The surface covered by this antibody Fv, on the OCT domain of the GTPase Obg from Malacoplasma penetrans, is rich in charge. It comprises an acidic loop near the start of the domain and helices that display basic, acidic and aromatic side chains. All structures and binding outcomes described here are computational predictions, and none has been measured experimentally.

Target sequence: KVEKEQEDIVTYEKDENRIWVVSSKRIAYWFNRIPFNTDENVTRFMQKIKMDEIEQTLKDKGAKIGDSFRIQDVMFEIN

Starting design: VH: QVQLVQSGAEVKKPGASVKVSCKASGYEFTSDHMHWVRQAPGQGLEWMGYILPSSGYTKYNEKFKGKATMTSDTSASTAYMELSSLRSDDTAVYYCAREAYFANPLAYWGQGTTVTVSS VL: DIVMTQSPSTLSASVGDRVTITCKASQSVVDDLAWYQQKPGKAPKLLISDASSLQSGVPSRFSGSGSGTEFTLTISSLQPDDFATYFCQQSHKTPYTFGQGTKLEIK

Predicted structure:
């Protein structure tokens, strides 16, 4: 159900280990819906949360290709 | 209530350009992606790309790279799509459409803008 | 590009009929499949997201099923308002391609 048009703010913060942590309501929604059990499902998740935009935003904030970031408890690398 | 209102019909000659506007109301314009979809006369729908107004980030269907340029003006809550070097096969209805919140399918559509290219 | 193929291209039916429209993807799109209805001169209207999720305000006679490469849209009891063209669209991988459409006509 998508009746309420709530603003979705993507938050970029560093944790205690200086790793970027990326979160939003959209990210949480899809993280809870798509299992990370196949490459196809990981691809689906990345498309649903617009991962390429997240990576570009991190680069704009000074991150480099190969740097790690975290969504929930999962680590990703910037491409 | 989400509403997308597009600029009016355009008649152009080959080689010209056209800029279609899509004014949004009833939601936070900068938080969600705006897509553009075309439909040639009597034909199906074709996804052209999207823009995220908050950052200006764009993603294009490769078929339309160099043809279409998507921009936005956040102060006017308006997305734009410019088509350059128009040819007769660019004749189509062009729709703006917005994703559903938390879902990627296109839940809200503008009324369409007819662009006719004829010599 | 993922090619979406609908069948049939045209379907004739009567009010009260059960109607099924099929959409096939050239590769798996998992559940990233939407269905739209379009009437002449109007913008498309979203009916189904994520293969089977009915959008708010869409009559319950519409349903979607399938996963992977094969999907169906079913109208359980056709009403006069349902005569339109129907499109599927995948959102698994850009470009987000549509099927060619199925025109549902009065028999």
């Amino acid at each position: 159900k998508v009746e309420k048009e709530q603003e979705d703010i993507v938050t970029y913060e560093k944790d205690e280990n200086r790793i970027w942590v990326v979160s939003s309501k959209r990210i949480a929604y899809w993280f809870n819906r798509i299992p990370f059990n196949t490459d196809e499902n990981v691809t689906r998740f990345m498309q649903k949360i617009k991962m390429d935009e997240i990576e570009q935003t991190l680069k704009d904030k000074g991150a480099k290709i190969g740097d790690s970031f975290r969504i929930q408890d999962v680590m990703f690398e910037i491409n | 209530q989400v509403q997308l209102v597009q600029s009016g019909a355009e008649v152009k000659k080959p080689g010209a350009s056209v800029k279609v506007s899509c004014k949004a109301s009833g939601y936070e314009f900068t938080s969600d992606h705006m897509h553009w979809v075309r439909q040639a006369p009597g034909q199906g729908l074709e996804w052209m790309g999207y823009i995220l107004p908050s950052s200006g980030y764009t993603k294009y269907n490769e078929k339309f790279k160099g043809k279409a340029t998507m921009t936005s003006d956040t102060s006017a809550s308006t997305a734009y799509m410019e088509l350059s070097s128009l040819r007769s096969d660019d004749t189509a209805v062009y729709y703006c459409a917005r994703e559903a919140y938390f879902a990627n399918p296109l839940a809200y559509w503008g009324q369409g803008t007819t662009v006719t290219v004829s010599s | 590009d993922i090619v979406m193929t609908q069948s049939p291209s045209t379907l004739s039916a009567s009010v009260g009929d059960r109607v099924t429209i099929t959409c096939k993807a050239s590769q798996s799109v998992v559940d990233d499949l939407a269905w739209y209805q379009q009437k002449p001169g109007k913008a498309p209207k979203l009916l189904i997201s994520d293969a089977s999720s009915l959008q708010s305000g869409v009559p319950s006679r519409f349903s979607g099923s399938g996963s992977g490469t094969e999907f169906t849209l079913t109208i359980s009891s056709l009403q006069p308002d349902d005569f339109a063209t129907y499109f599927c669209q995948q959102s698994h991988k850009t470009p987000y391609t549509f099927g060619q459409g199925t025109k549902l006509e009065i028999k």

Numbering runs sequentially along each chain. Antibody residues are labelled heavy or light, and unlabelled residues belong to the target. Each mutant is made from and compared with the working design, the best variant up to that point.

The first mutant combines heavy E28D and heavy N104S. Heavy Glu28, in CDR-H1, lies against the like-charged Glu7, and heavy Asn104, in CDR-H3, grazes Lys48. Predicted binding is essentially unchanged, and the starting design is retained. The aspartate still rests on Glu7, presumably preserving any repulsion, while the serine makes only marginal contact with Lys48 and Lys50.

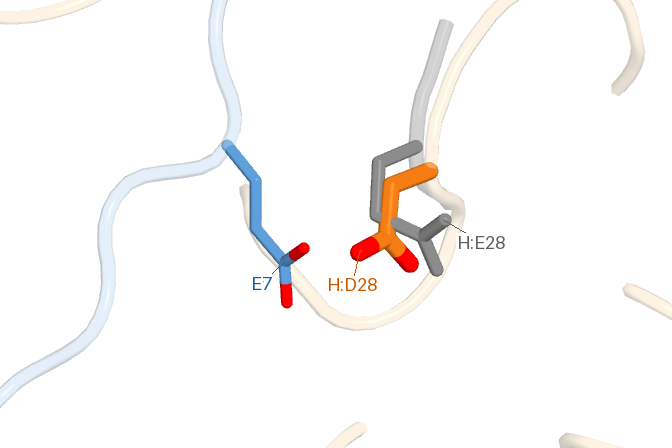
Heavy E28D beside Glu7, with the old side chain in gray, the new one in orange and target residues in blue. In every panel, a dashed line is a polar contact in that particular model; a bond that most other predictions lack is treated as absent in the text.

Heavy D32Y replaces a CDR-H1 aspartate that forms a salt bridge with Arg26 and also sits close to Glu5. The change is predicted to improve binding and enters the working design. The tyrosine packs against Glu5 and hydrogen bonds to the backbone of Gln6. A neutral, polar ring probably suits the acidic loop well enough to outweigh the lost salt bridge.

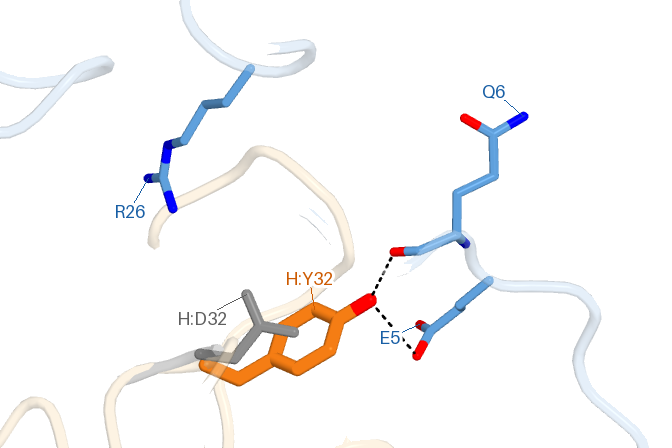
Heavy D32Y with Glu5, Gln6 and Arg26.

In CDR-H2, heavy Y57K alters a tyrosine that hydrogen bonds to Asp52 and lies across Asp52, Glu53 and Gln56. This mutant is predicted to bind far worse and is set aside. No reliable model of the complex emerges. Although lysine complements the local charge, it may be a poor substitute for a broad ring resting on the helix.

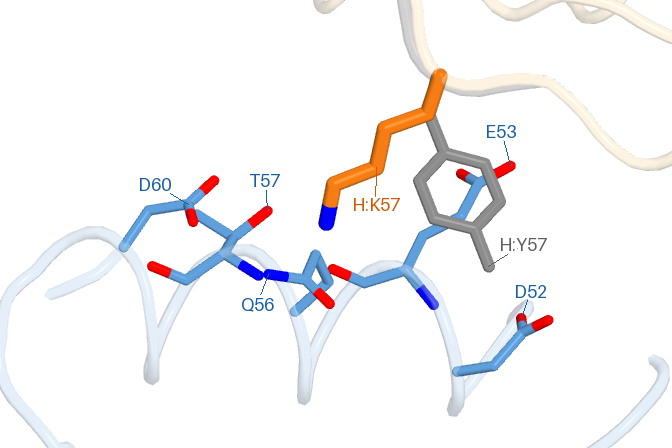
Heavy Y57K, overlaid on the working design's pose, with Asp52, Glu53 and Gln56.

Heavy Y57N alters the same tyrosine and is paired with light D32W, at a CDR-L1 aspartate that forms salt bridges with Arg44 and Lys48. The pair is computed to be strongly unfavorable and is not kept. The antibody cannot be placed with confidence. Loss of the heavy-chain ring, replacement of the light-chain charge by a bulky indole, or both could be responsible.

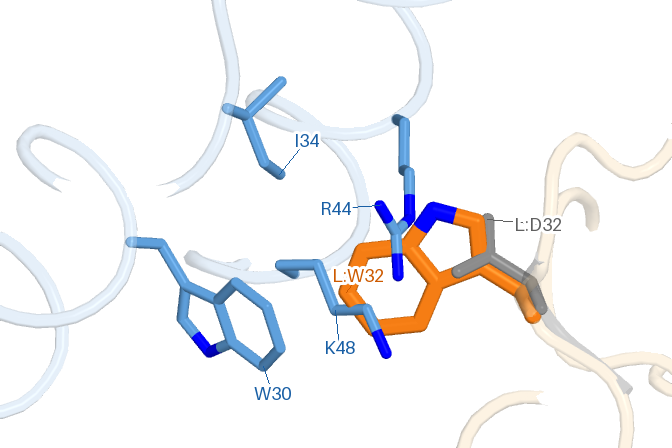
Light D32W, overlaid on the working design's pose, with Trp30, Ile34, Arg44 and Lys48.

Heavy His33, in CDR-H1, contacts Lys50 and Glu53 and hydrogen bonds to the latter. The next mutant carries heavy H33D. Affinity is expected to fall sharply, so the histidine stays. The binding geometry is uncertain, but aspartate would plausibly replace the hydrogen bond to Glu53 with charge repulsion.

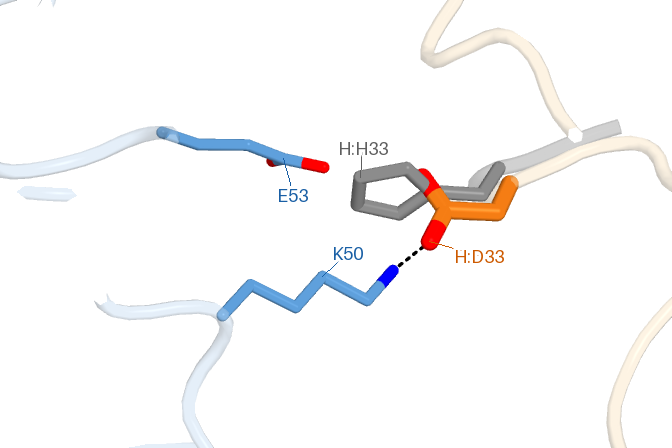
Heavy H33D with Lys50 and Glu53.

Light V30M and light D32Y together modify CDR-L1, where the valine rests against Glu40 and Arg44 and the aspartate pairs with Arg44 and Lys48. The combination is predicted to impair binding severely and is discarded. It gives no dependable structure. Removal of the salt bridges is a reasonable explanation, although the effect of the methionine cannot be separated from it.

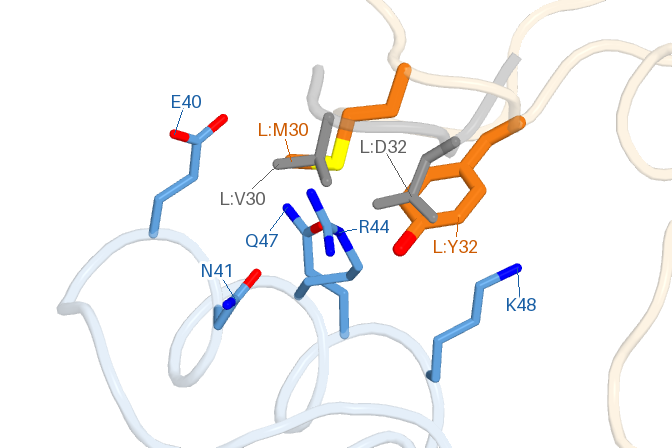
Light V30M and light D32Y with Glu40, Arg44 and Lys48.

Another mutant joins heavy Y101K in CDR-H3 to light H92F in CDR-L3. The tyrosine lies along Glu5 and Gln6 and hydrogen bonds to Gln6, and the histidine contacts Thr43 and Arg44. The computed effect is neutral, and neither change is adopted. The lysine scarcely reaches the loop, but heavy Tyr27 and heavy Glu28 gain contacts there, and the phenylalanine adds Glu40 to the histidine's partners. These gains and losses may cancel.

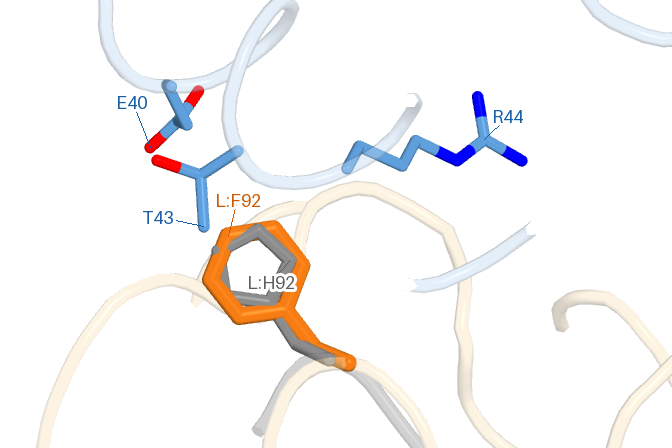
Light H92F with Glu40, Thr43 and Arg44.

Light S28K substitutes a CDR-L1 serine that hydrogen bonds to Glu40. The mutant is predicted to bind about as well as the working design, which stands. The lysine lies against Glu40 without forming a salt bridge, apparently trading one modest contact for another.

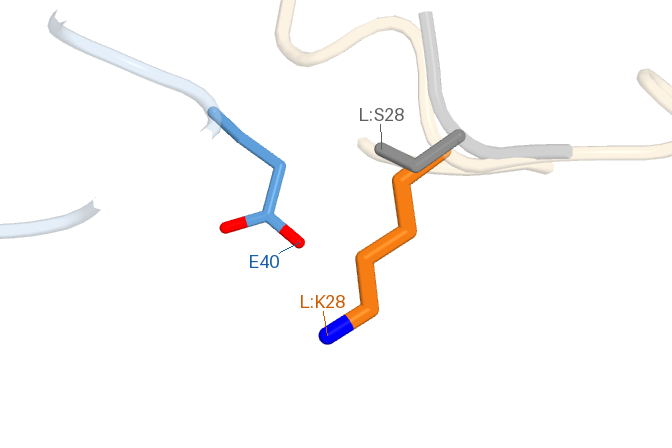
Light S28K with Glu40.

Heavy H33W puts a larger ring in place of the histidine that touches Lys50 and hydrogen bonds to Glu53. It is expected to reduce affinity and is not carried forward. The tryptophan contacts Arg26 and Lys50 but not Glu53, which instead accepts a hydrogen bond from heavy Ser55. Heavy Tyr101 also loses its packing against Gln6. Together with heavy H33D, this suggests that the site prefers a compact hydrogen-bonding partner for Glu53.

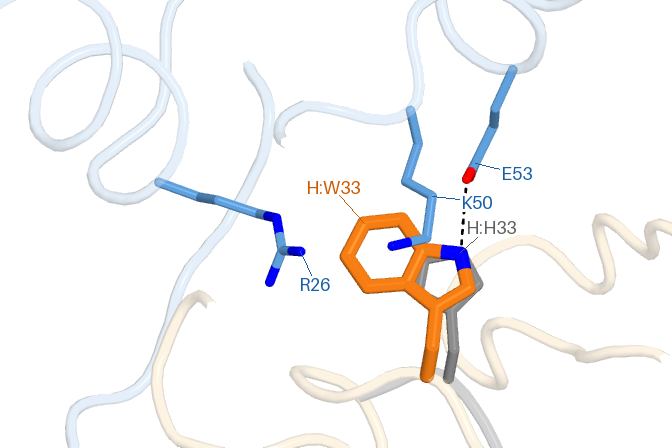
Heavy H33W with Arg26, Lys50 and Glu53.

Heavy S31D changes a CDR-H1 serine that only brushes Glu7. Predicted binding is much worse, and the serine is retained. The complex is not modelled reliably, but a new carboxylate near Glu7 and Asp8 would probably be repelled. A position with little direct contact may thus still be sensitive to charge.

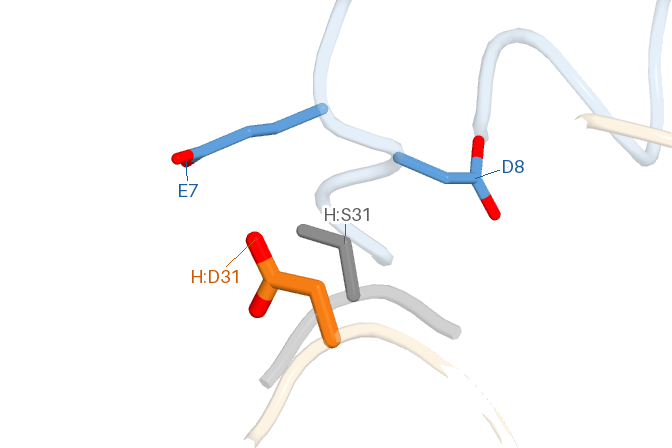
Heavy S31D with Glu7 and Asp8.

Heavy F102Y is next combined with light K93Q. The CDR-H3 phenylalanine sits among Asp8, Lys25, Arg26 and Tyr29, with its backbone hydrogen bonded to Trp30, and the CDR-L3 lysine skims Thr43 and Gln47. Expected affinity hardly shifts, leaving the working design as it is. The tyrosine keeps the phenylalanine's contacts except that with Asp8, the glutamine grazes Gln47, and light His92 loses its packing against Thr43. Conserving the aromatic ring appears to preserve the fit.

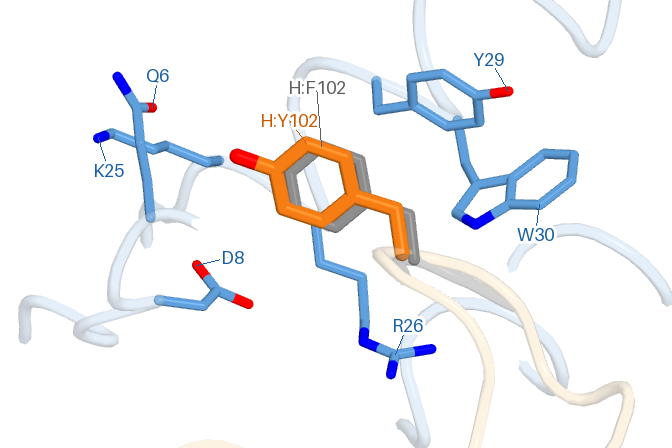
Heavy F102Y with Asp8, Lys25, Arg26, Tyr29 and Trp30.

Heavy Y50G removes a CDR-H2 ring that rests on Lys50, while light D32E, in the same mutant, lengthens the acidic partner of Arg44 and Lys48. Together they are computed to be highly unfavorable, and both are dropped. No trustworthy pose is obtained. Glycine may leave a cavity or loosen the loop, and glutamate may misplace its charge, but their contributions are unresolved.

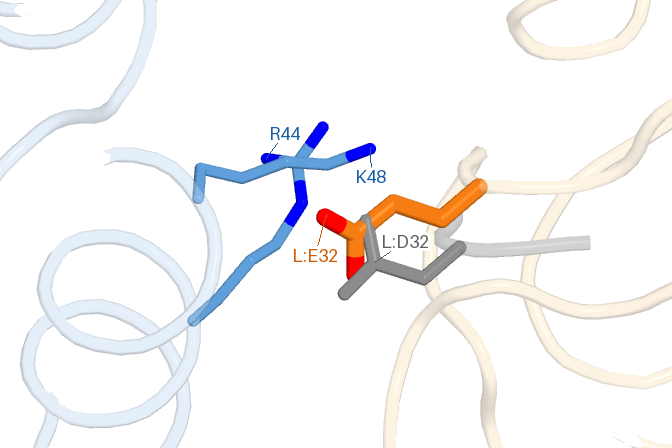
Light D32E with Arg44 and Lys48.

Light H92Q exchanges the histidine lying against Thr43 and Arg44 for a flexible amide. There is no appreciable difference in predicted binding, and the change is not taken up. The glutamine makes only glancing contact with Arg44 and Gln47, light Asp50 loses its salt bridge to Arg44, and heavy Tyr101 no longer packs against Gln6. The contacts do not explain why these losses are tolerated.

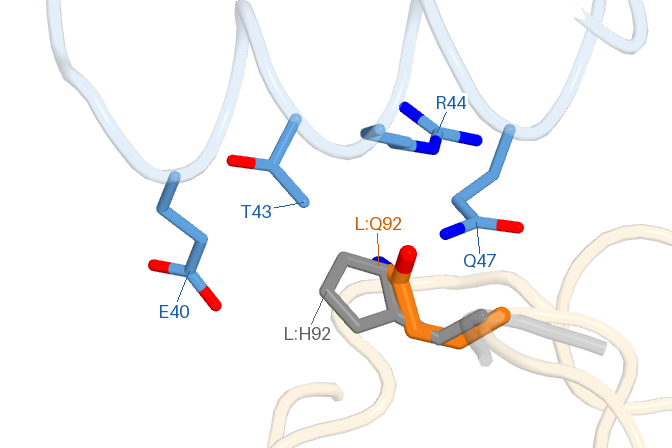
Light H92Q with Thr43, Arg44 and Gln47.

Light K93Q is then examined alone, at the lysine on the fringe of Thr43 and Gln47. It is computed to be neutral and is left out. The glutamine just reaches Gln47, suggesting that the positive charge contributes little here.

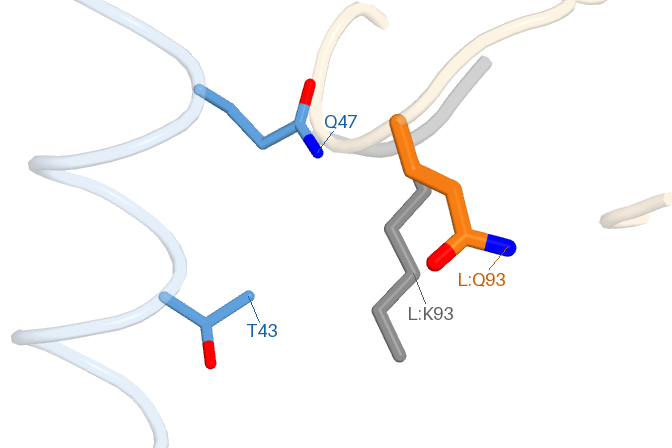
Light K93Q with Thr43 and Gln47.

Heavy F102D introduces a carboxylate where the phenylalanine meets Asp8, Lys25, Arg26 and Tyr29. The change is predicted to impair binding greatly and is rejected. The resulting pose is too uncertain to interpret. Since tyrosine is tolerated, this site probably needs a ring against Tyr29 and the aliphatic stems of Lys25 and Arg26 more than it needs a countercharge.

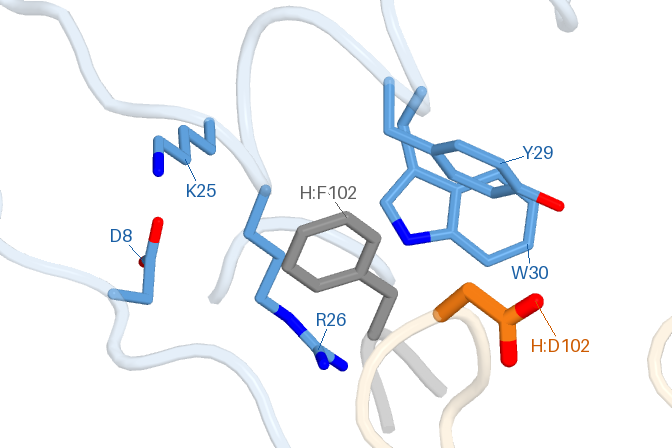
Heavy F102D with Asp8, Lys25, Arg26, Tyr29 and Trp30.

Heavy A103D is paired with light H92F. The CDR-H3 alanine has slight contact with Arg26, and the histidine rests on Thr43 and Arg44. This mutant is predicted to bind far better and becomes the working design. The aspartate packs against Trp30 and Lys48 and forms a salt bridge with the latter, the phenylalanine keeps the histidine's partners, and heavy Leu52 gains contact with Glu53. The new salt bridge is a plausible cause, given that light H92F also occurs in a neutral mutant, but neither change is tested alone.

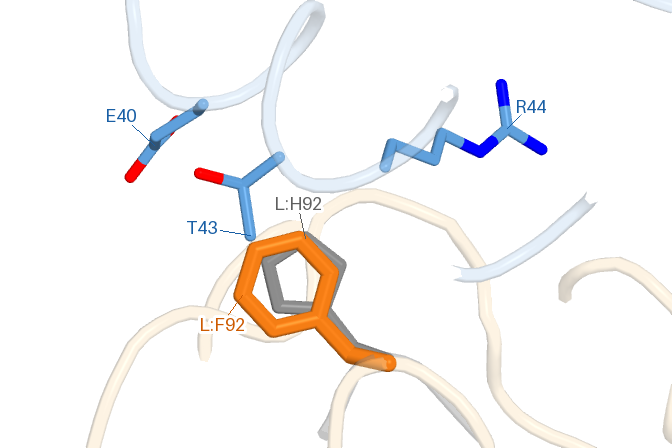
Light H92F with Glu40, Thr43 and Arg44.

Light V30F enlarges the CDR-L1 valine that contacts Glu40 and Arg44. It is expected to enhance affinity and is carried forward. The phenylalanine meets the same residues, while light Phe92 gains contact with Gln47 and light Tyr96 hydrogen bonds to Lys50. Heavy Leu52 loses its contact with Glu53, and the hydrogen bonds from heavy Tyr57 to Asp52 and from light Ser28 to Glu40 disappear. The larger ring may cover the helix more fully and shift the fit of the neighboring loops.

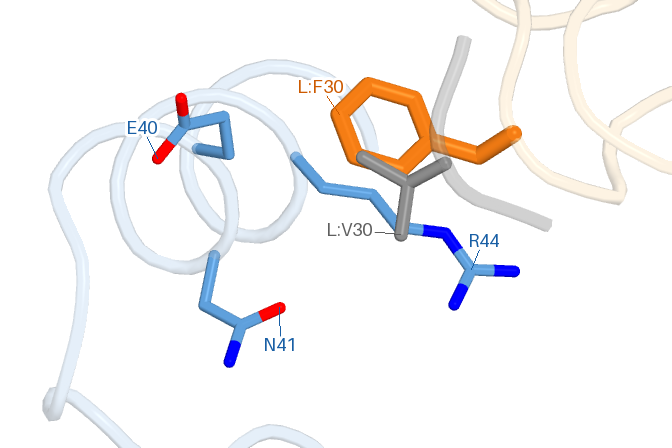
Light V30F with Glu40, Asn41 and Arg44.

The best design overall carries heavy D32Y, heavy A103D, light V30F and light H92F. It is predicted to bind far better than the starting design, and its interface is modelled with confidence.

Final design: VH: QVQLVQSGAEVKKPGASVKVSCKASGYEFTSYHMHWVRQAPGQGLEWMGYILPSSGYTKYNEKFKGKATMTSDTSASTAYMELSSLRSDDTAVYYCAREAYFDNPLAYWGQGTTVTVSS VL: DIVMTQSPSTLSASVGDRVTITCKASQSVFDDLAWYQQKPGKAPKLLISDASSLQSGVPSRFSGSGSGTEFTLTISSLQPDDFATYFCQQSFKTPYTFGQGTKLEIK

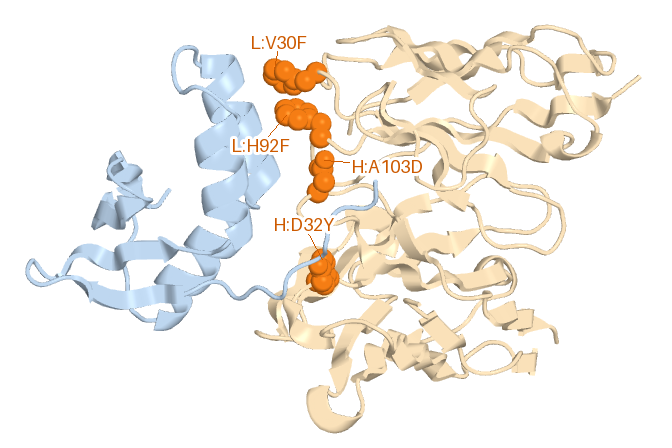
The final complex, with the target in pale blue, the antibody in pale orange and side chains that differ from the start as orange spheres.

The predictions favor a binder that places acidic side chains against the target's basic residues: heavy Glu99 with Arg26 and Lys50, heavy Asp103 with Lys48, and light Asp32 with Arg44 and Lys48. Around these salt bridges they favor aromatic rings, namely phenylalanine or tyrosine at heavy 102, tyrosine at heavy 57 and phenylalanine at light 30, along with histidine at heavy 33 to hydrogen bond with Glu53. At the acidic loop, the preferred residues are a neutral serine at heavy 31 and tyrosine at heavy 32, with heavy Arg98 pairing with Glu5. Light 28, 92 and 93 appear more permissive.

The computed outcomes argue against aspartate at heavy 31, 32 or 33, where it would face target carboxylates, against tryptophan at heavy 33, and against exchanging the rings at heavy 57 and 102 for seemingly complementary charges. Light Asp32 and heavy Tyr50 are also best retained, although the evidence for them comes only from mutants with paired changes.